# Substitutions in a nanobody against a lipoprotein-like protein

The target was a lipoprotein-like protein from Synechococcus elongatus, or possibly one domain of it: MKQFIFASSAAIALLTPTSALASEVWATVYHSSYHNGRTASGERFNYYGYTAASARYPMGTQLQVSRGGRSVTVRVNDRCNCDLDLAYGAMRDLGGHSNWSGPVRVRVLR

The starting binder was this nanobody: EVQLVESGGGLVQPGGSLTLSCAASGSIRRFYSAAWYRQAPGKKRELVAGISGSGTPYYMDSVKGRFTISRDNAKNSVYLQMNSLRAEDTAVYYCAALFGGLGRKFYWGQGTLVTVSS

Predicted structure:
């Protein structure tokens, strides 16, 4: 009679979100003239891709970036004097234009 | 060259108010967008408030209703009105601004210290 309590309690009380470490940052978009330029990672910059420059997040970090109910995953592959500078491909998927700046929510994925 | 200078920091008691100013020097006609960040000792710099190119304000949750960001393009200035200050608001406050043109980097001020203490 007491053993049923163990099984049901353990299954229900399980998940605290461990990914609650989201930040708000002021994001910008690369100018298109940087397309095919060399990034700090050594990769070529793809203006239509899903990458970012950052001084806040380490090189290689994958970030979930959210704005206005939309989200996109980007990888940090470049440096800047900024929190987050997005490739246009990523900002387009967030519903922004090529000259957009403003707040985005950032969650580190890995 | 553009230079951003913050001012208005100081020592204030809990519940008090301060107005921070960020003035751009040089031949800049207007900010495109601007943001205020703060950094408390031992913590990472965090976005506090921002104002977009269209004039839309943003505030972090803990300052909503207490802080107001504004800009005055005629004075090349951005302001942060801080009301109902708390000990947790103690930090160095930095202005960051984006101006028109091809630049994609923020220009940053030197910071102004706000201390909220009894």
């Amino acid at each position: 009679m007491k053993q049923f309590i163990f099984a049901s309690s353990a299954a229900i009380a399980l998940l605290t979100p461990t990914s609650a470490l989201a930040s708000e940052v002021w994001a910008t978009v690369y100018h298109s003239s940087y397309h095919n330029g060399r990034t700090a990672s050594g990769e070529r910059f793809n203006y239509y891709g899903y990458t970012a420059a950052s001084a806040r997040y380490p090189m290689g970090t994958q970030l979930q970036v959210s704005r206005g109910g939309r989200s996109v995953t980007v990888r940090v592959n470049d440096r800047c004097n900024c929190d987050l500078d997005l490739a246009y491909g990523a900002m387009r998927d967030l519903g922004g234009h090529s000259n957009w700046s403003g707040p985005v929510r950032v969650r580190v994925l890995r | 060259e553009v230079q951003l200078v913050e001012s208005g920091g100081g020592l204030v008691q809990p519940g008090g108010s301060l107005t921070l100013s960020c003035a751009a020097s040089g031949s800049i006609r207007r900010f495109y967008s601007a943001a205020w960040y703060r950094q408390a000792p031992g913590k990472k710099r965090e976005l506090v408030a921002g104002i977009s190119g269209s004039g839309t304000p943003y505030y972090m949750d803990s300052v909503k209703g207490r802080f107001t960001i504004s800009r005055d393009n005629a004075k090349n200035s951005v302001y942060l009105q801080m009301n109902s200050l708390r000990a947790e608001d103690t930090a160095v406050y930095y202005c960051a601004a984006l101006f028109g043109g091809l630049g994609r980097k923020f220009y940053w001020g030197q910071g102004t210290l706000v201390t909220v203490s009894s």

Let's begin with the site. The target's W26 lay on a strand, surrounded by nanobody side chains from the framework and all three binding loops, the CDRs. CDR3 also reached target Y30, H31 and Y34, while the framework made polar contacts with target D83.

Numbering runs sequentially along each chain, not by an antibody scheme. All structures and binding changes here were computed, and none was measured. Each trial altered the parent sequence, meaning the best nanobody up to that point.

## Trial 1: Y to K at position 58 and R to N at position 104

In CDR2, Y58 lay against target E24, W26 and P103, while R104 in CDR3 touched target Y30 and Y34. With both replaced, computed binding went down. The variant could not be placed reliably on the target. Lost packing may explain this, but we cannot single out either substitution.

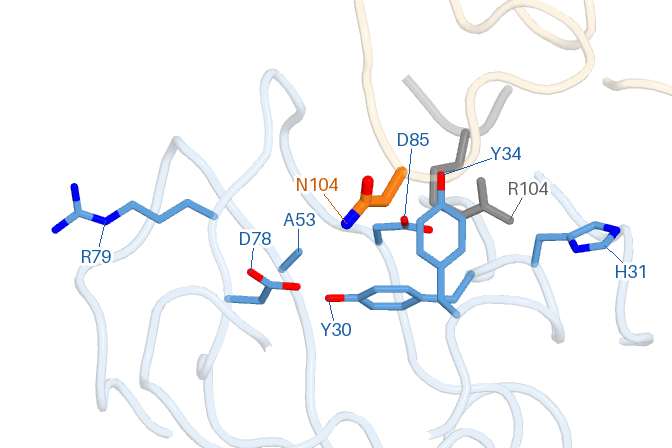
R to N at position 104, with the old side chain gray, the new one orange, and target residues, including Y30, Y34 and D78, blue. Only one of the repeated predictions is pictured each time, with dashes for its possible hydrogen bonds; the discussion ignores those that don't recur across predictions.

## Trial 2: A to M at position 34

A34 in CDR1 only grazed target W26. The predicted effect of methionine was negative. It found no lasting partner on the target, and although binder L98 and R104 gained contacts, neighboring A35 lost its packing on target W26. The larger side chain probably disturbed the local fit indirectly.

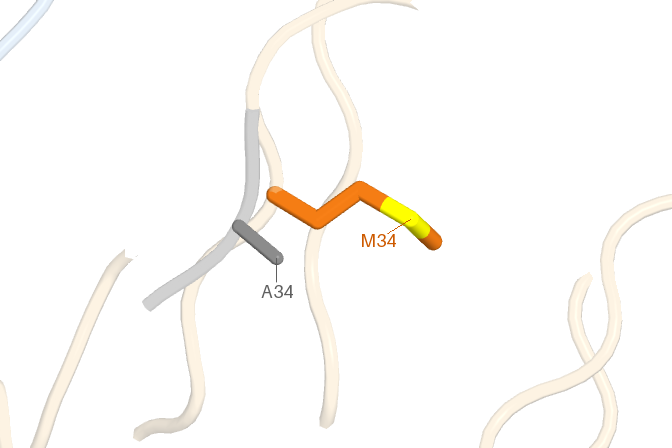
A to M at position 34, with no target residue near enough to be drawn.

## Trial 3: G to A at position 50

G50 in CDR2 sat just within reach of target W26, and alanine added a single methyl group. The result was a large predicted loss, with no dependable arrangement of the complex. Perhaps there was no room for a side chain, or the backbone needed glycine's flexibility.

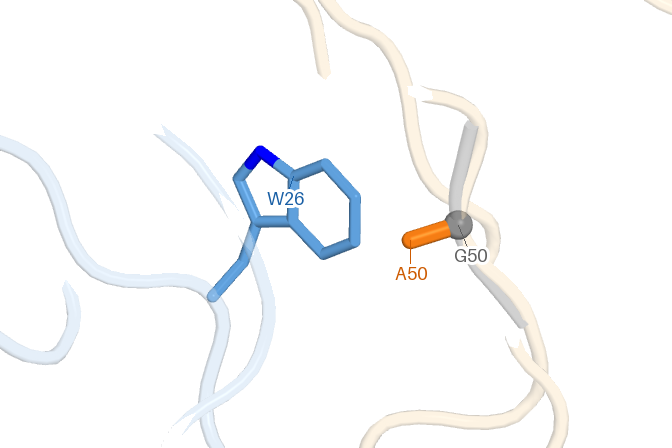
G to A at position 50 beside target W26, with the variant laid onto the parent's pose.

## Trial 4: L to F at position 102

L102 in CDR3 rested on target H31. With phenylalanine, computed binding went up, and this variant became the parent sequence. The ring packed on target S33, in a helix. Elsewhere, binder M60 met target P103, binder F106 met target N81, and binder R104 hydrogen-bonded to the backbone of target V29. A broader, flatter side chain may have seated the loop better.

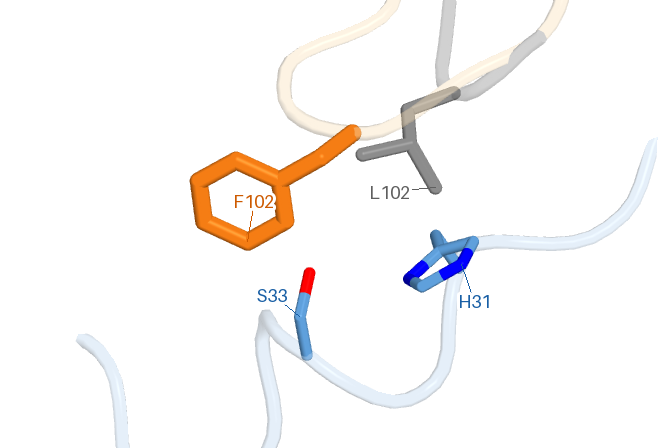
L to F at position 102, with target H31 and S33.

## Trial 5: G to F at position 50

Here G50, at the fringe of target W26, received a whole aromatic ring. Computed binding fell sharply. F50 did pack on target W26, G102 and P103, but the nanobody shifted, and its S33 and Y37 lost their hydrogen bonds to target W26. Notice the trade: making room for the ring apparently cost more than its contacts returned.

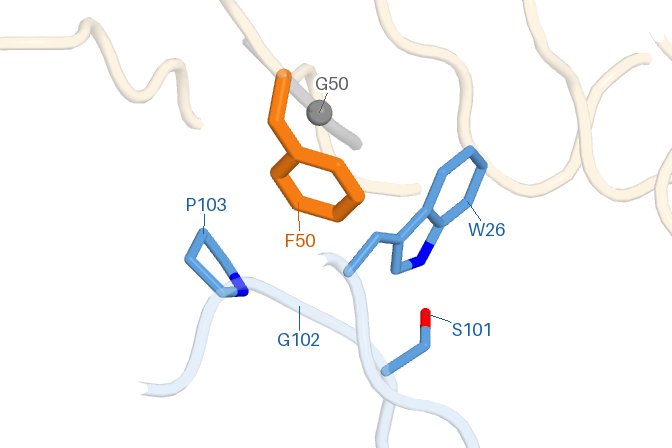
G to F at position 50, with target W26, S101, G102 and P103.

## Trial 6: G to F at position 50 and F to S at position 106

In the parent sequence, G50 skimmed target W26, and F106 in CDR3 leaned on target N81 and C82. The double variant was predicted to bind far more weakly, and its position on the target was uncertain. Since F50 alone had already brought a large predicted loss, this told us little about serine.

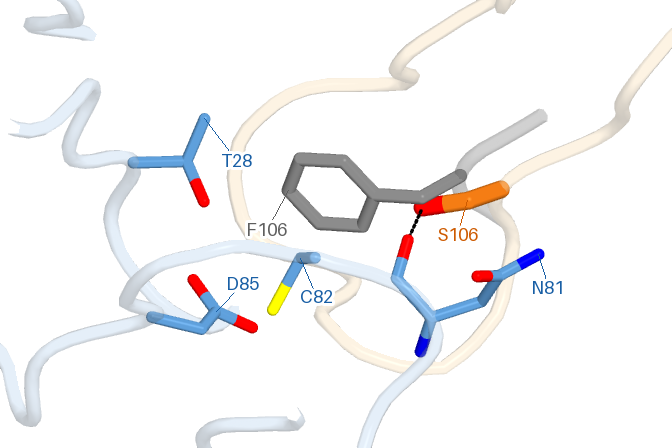
F to S at position 106, with target T28, N81, C82 and D85.

## Trial 7: R to F at position 29 and F to L at position 102

R29 in CDR1 had no consistent target contact, while binder F102 touched target S33. Together, the substitutions had a strongly negative predicted effect and left no trustworthy pose. Returning to leucine presumably gave up the benefit seen in trial 4, but the share due to position 29 remained unknown.

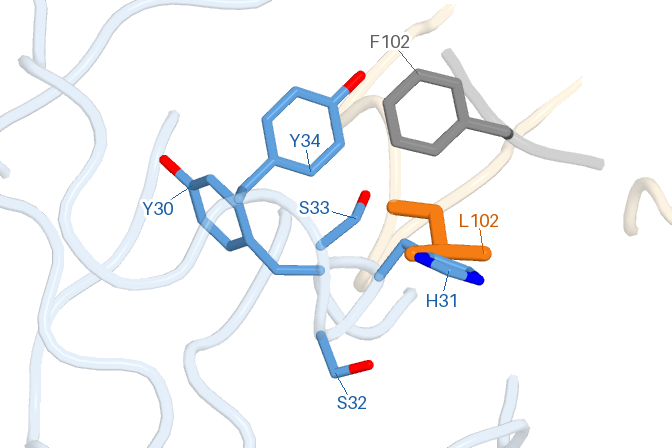
F to L at position 102 near target Y30 through Y34, with the variant laid onto the parent's pose.

## Trial 8: G to N at position 53

G53 in CDR2 made only glancing contact with target S101. Asparagine brought a predicted gain and was carried forward. It merely brushed target N99 and S101, and binder Y32 lost its packing on target N99, so the contacts did not explain the improvement.

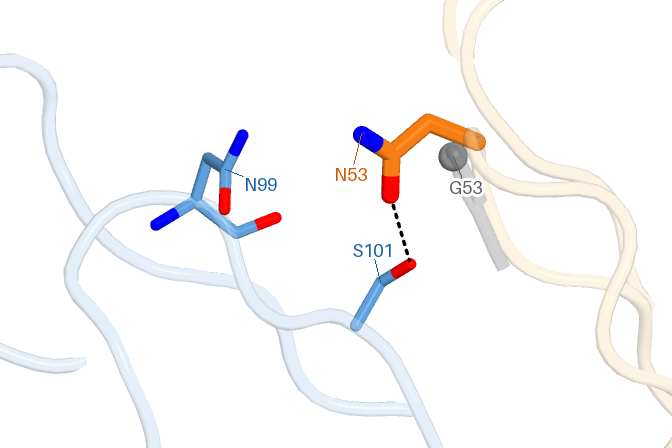
G to N at position 53, with target N99 and S101.

## Trial 9: A to F at position 35

The methyl group of A35, in CDR1, sat against target W26. Phenylalanine was expected to hurt badly. It still touched that tryptophan, but the pose moved: binder Y58 came off target W26, and binder M60 came off target E24 and P103. Despite new contacts elsewhere, the ring probably acted as a wedge in a space suited to alanine.

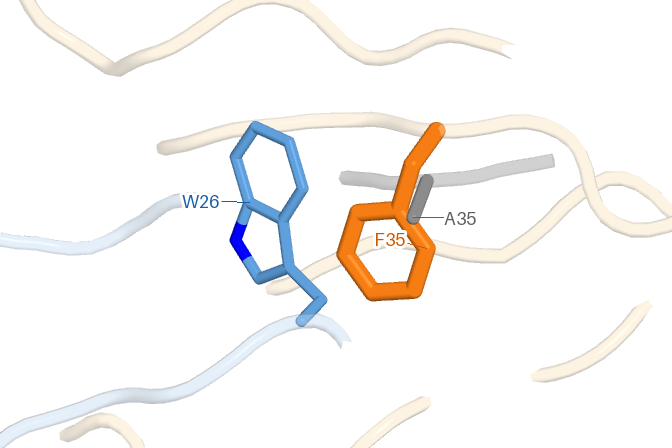
A to F at position 35, with target W26.

## Trial 10: S to M at position 33

The nanobody's own S33, in CDR1, both packed against target W26 and hydrogen-bonded to it. Methionine sent computed binding far down. The packing survived, but the bond did not, and binder A35 and L47 lost contacts while others formed. The missing hydroxyl, the added bulk or both could have been responsible.

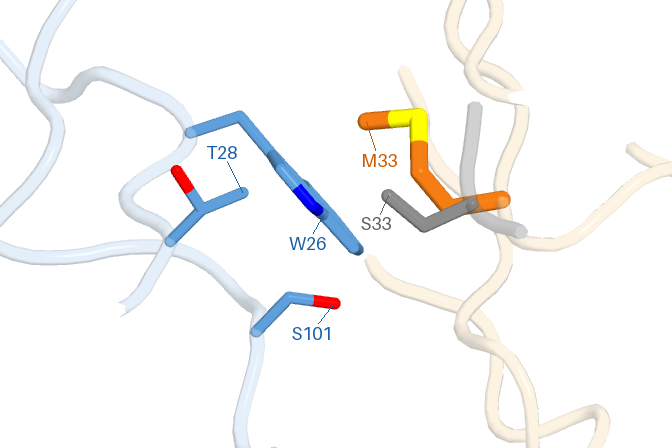
S to M at position 33, with target W26, T28 and S101.

## Trial 11: F to V at position 106

In this parent sequence, F106 spanned target W26, N81 and C82, and its backbone hydrogen-bonded to N81. The valine variant was predicted to bind more weakly. It kept the bond and the packing on target N81 and C82, but no longer touched W26, suggesting that the ring's reach mattered.

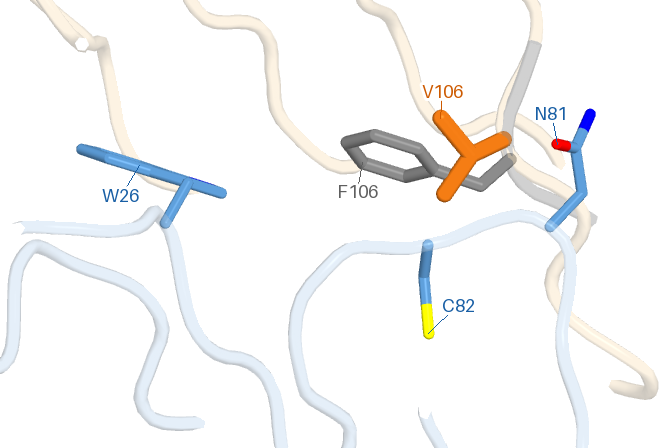
F to V at position 106, with target W26, N81 and C82.

## Trial 12: S to A at position 33

Binder S33 touched target W26 through packing and a hydrogen bond, and alanine offered a side chain of similar size. The predicted loss was large. A33 kept only the packing, and the nanobody shifted, gaining contacts through its R104 but losing others through its A35, F106 and W108. Compare trial 10: small and large replacements both lost the bond, which points to the hydroxyl as the likely requirement.

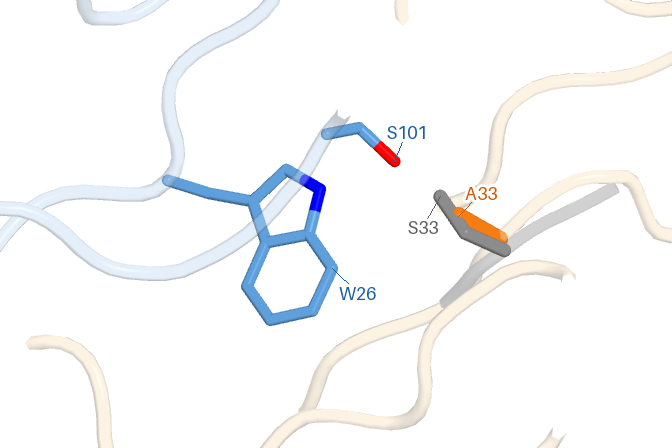
S to A at position 33 near target W26 and S101, with the parent laid onto the new pose.

## Trial 13: S to N at position 52 and F to Y at position 102

S52 in CDR2 lightly touched target W26 and S101, and binder F102 by now only grazed target H31. This pair was predicted to bind more tightly, and both substitutions entered the parent sequence. N52 packed on target W26 and Y102 on target H31. Slightly longer side chains may have closed small gaps, though neither was tested alone.

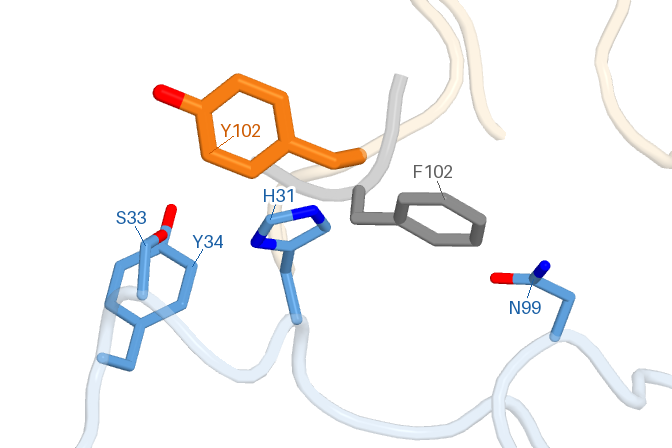
F to Y at position 102, with target H31, S33, Y34 and N99.

## Trial 14: F to P at position 106

Binder F106 still lay across target W26, N81 and C82, with its backbone bond to N81. Proline produced a large predicted loss, and no reliable complex emerged. It lacks both an aromatic ring and a backbone amide hydrogen, and it constrains the chain, so it plausibly disrupted packing and hydrogen bonding together.

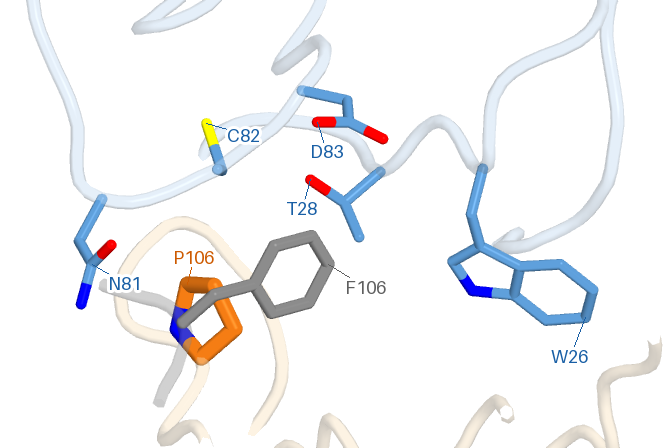
F to P at position 106, with target W26, T28, N81, C82 and D83.

## Trial 15: A to R at position 35 and F to L at position 106

Binder A35 and F106 both touched target W26, with F106 also holding target N81 and C82. Computed binding dropped steeply, leaving the placement unresolved. Arginine may have crowded position 35, as phenylalanine seemed to, and leucine may have lacked reach, but their effects could not be separated.

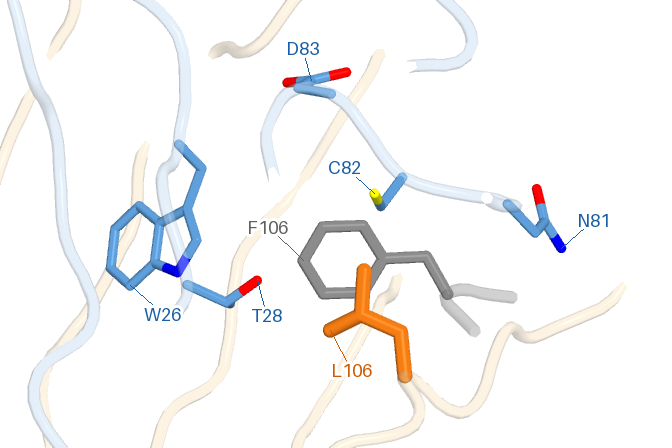
F to L at position 106, with target W26, T28, N81, C82 and D83.

## Trial 16: S to W at position 33 and Y to L at position 58

Binder S33 hydrogen-bonded to target W26 and S101, while binder Y58 covered target W26 and P103. The predicted effect was strongly negative, with no pose firm enough to interpret. Losing the serine hydroxyl could have been enough, judging from trials 10 and 12, so leucine's role stayed open.

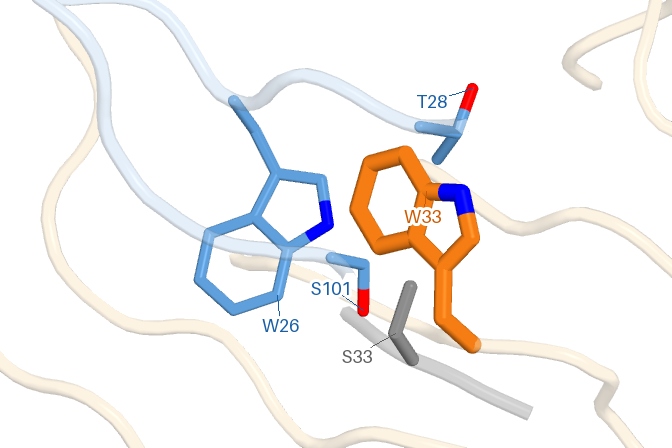
S to W at position 33, with target W26, T28 and S101.

## The resulting design and what the predictions favored

The best design overall came from trial 13: EVQLVESGGGLVQPGGSLTLSCAASGSIRRFYSAAWYRQAPGKKRELVAGINNSGTPYYMDSVKGRFTISRDNAKNSVYLQMNSLRAEDTAVYYCAALFGGYGRKFYWGQGTLVTVSS

It differed from the start by S to N at position 52, G to N at position 53 and L to Y at position 102. It was predicted to bind far more tightly, and its interface was modelled with confidence.

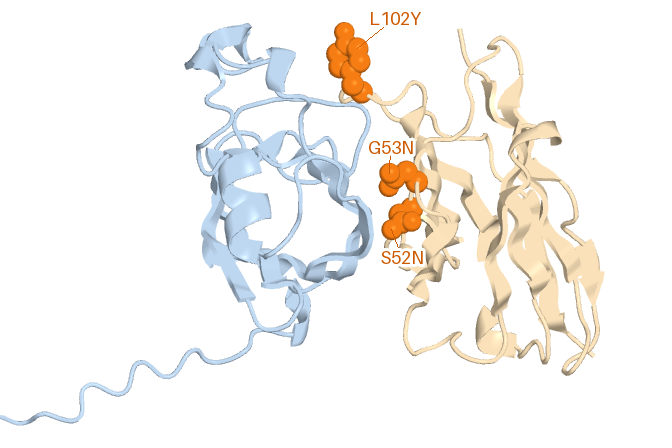
The whole final complex, with the target pale blue, the binder pale orange, and side chains that differ from the start as orange spheres.

So what did this target want? Above all, the predictions favored a close fit around its W26. On the binder, that meant a small hydrogen-bonding serine at position 33, alanine at 35, glycine at 50, and a phenylalanine at 106 long enough to bridge from that tryptophan to target N81 and C82.

Around this center, binder L47, Y58 and M60 supplied packing, Y37 and R45 engaged target D83, and R104 formed a salt bridge with target D78, although none was varied alone. The predicted gains came at the margins, from an aromatic ring at binder position 102 and asparagine at 53, with asparagine at 52 supported only alongside Y102.

The predictions argued against adding bulk at binder positions 34, 35 or 50, removing the hydroxyl at 33, or putting a shorter side chain or proline at 106. They favored extending contacts at the edges while preserving the fit around target W26.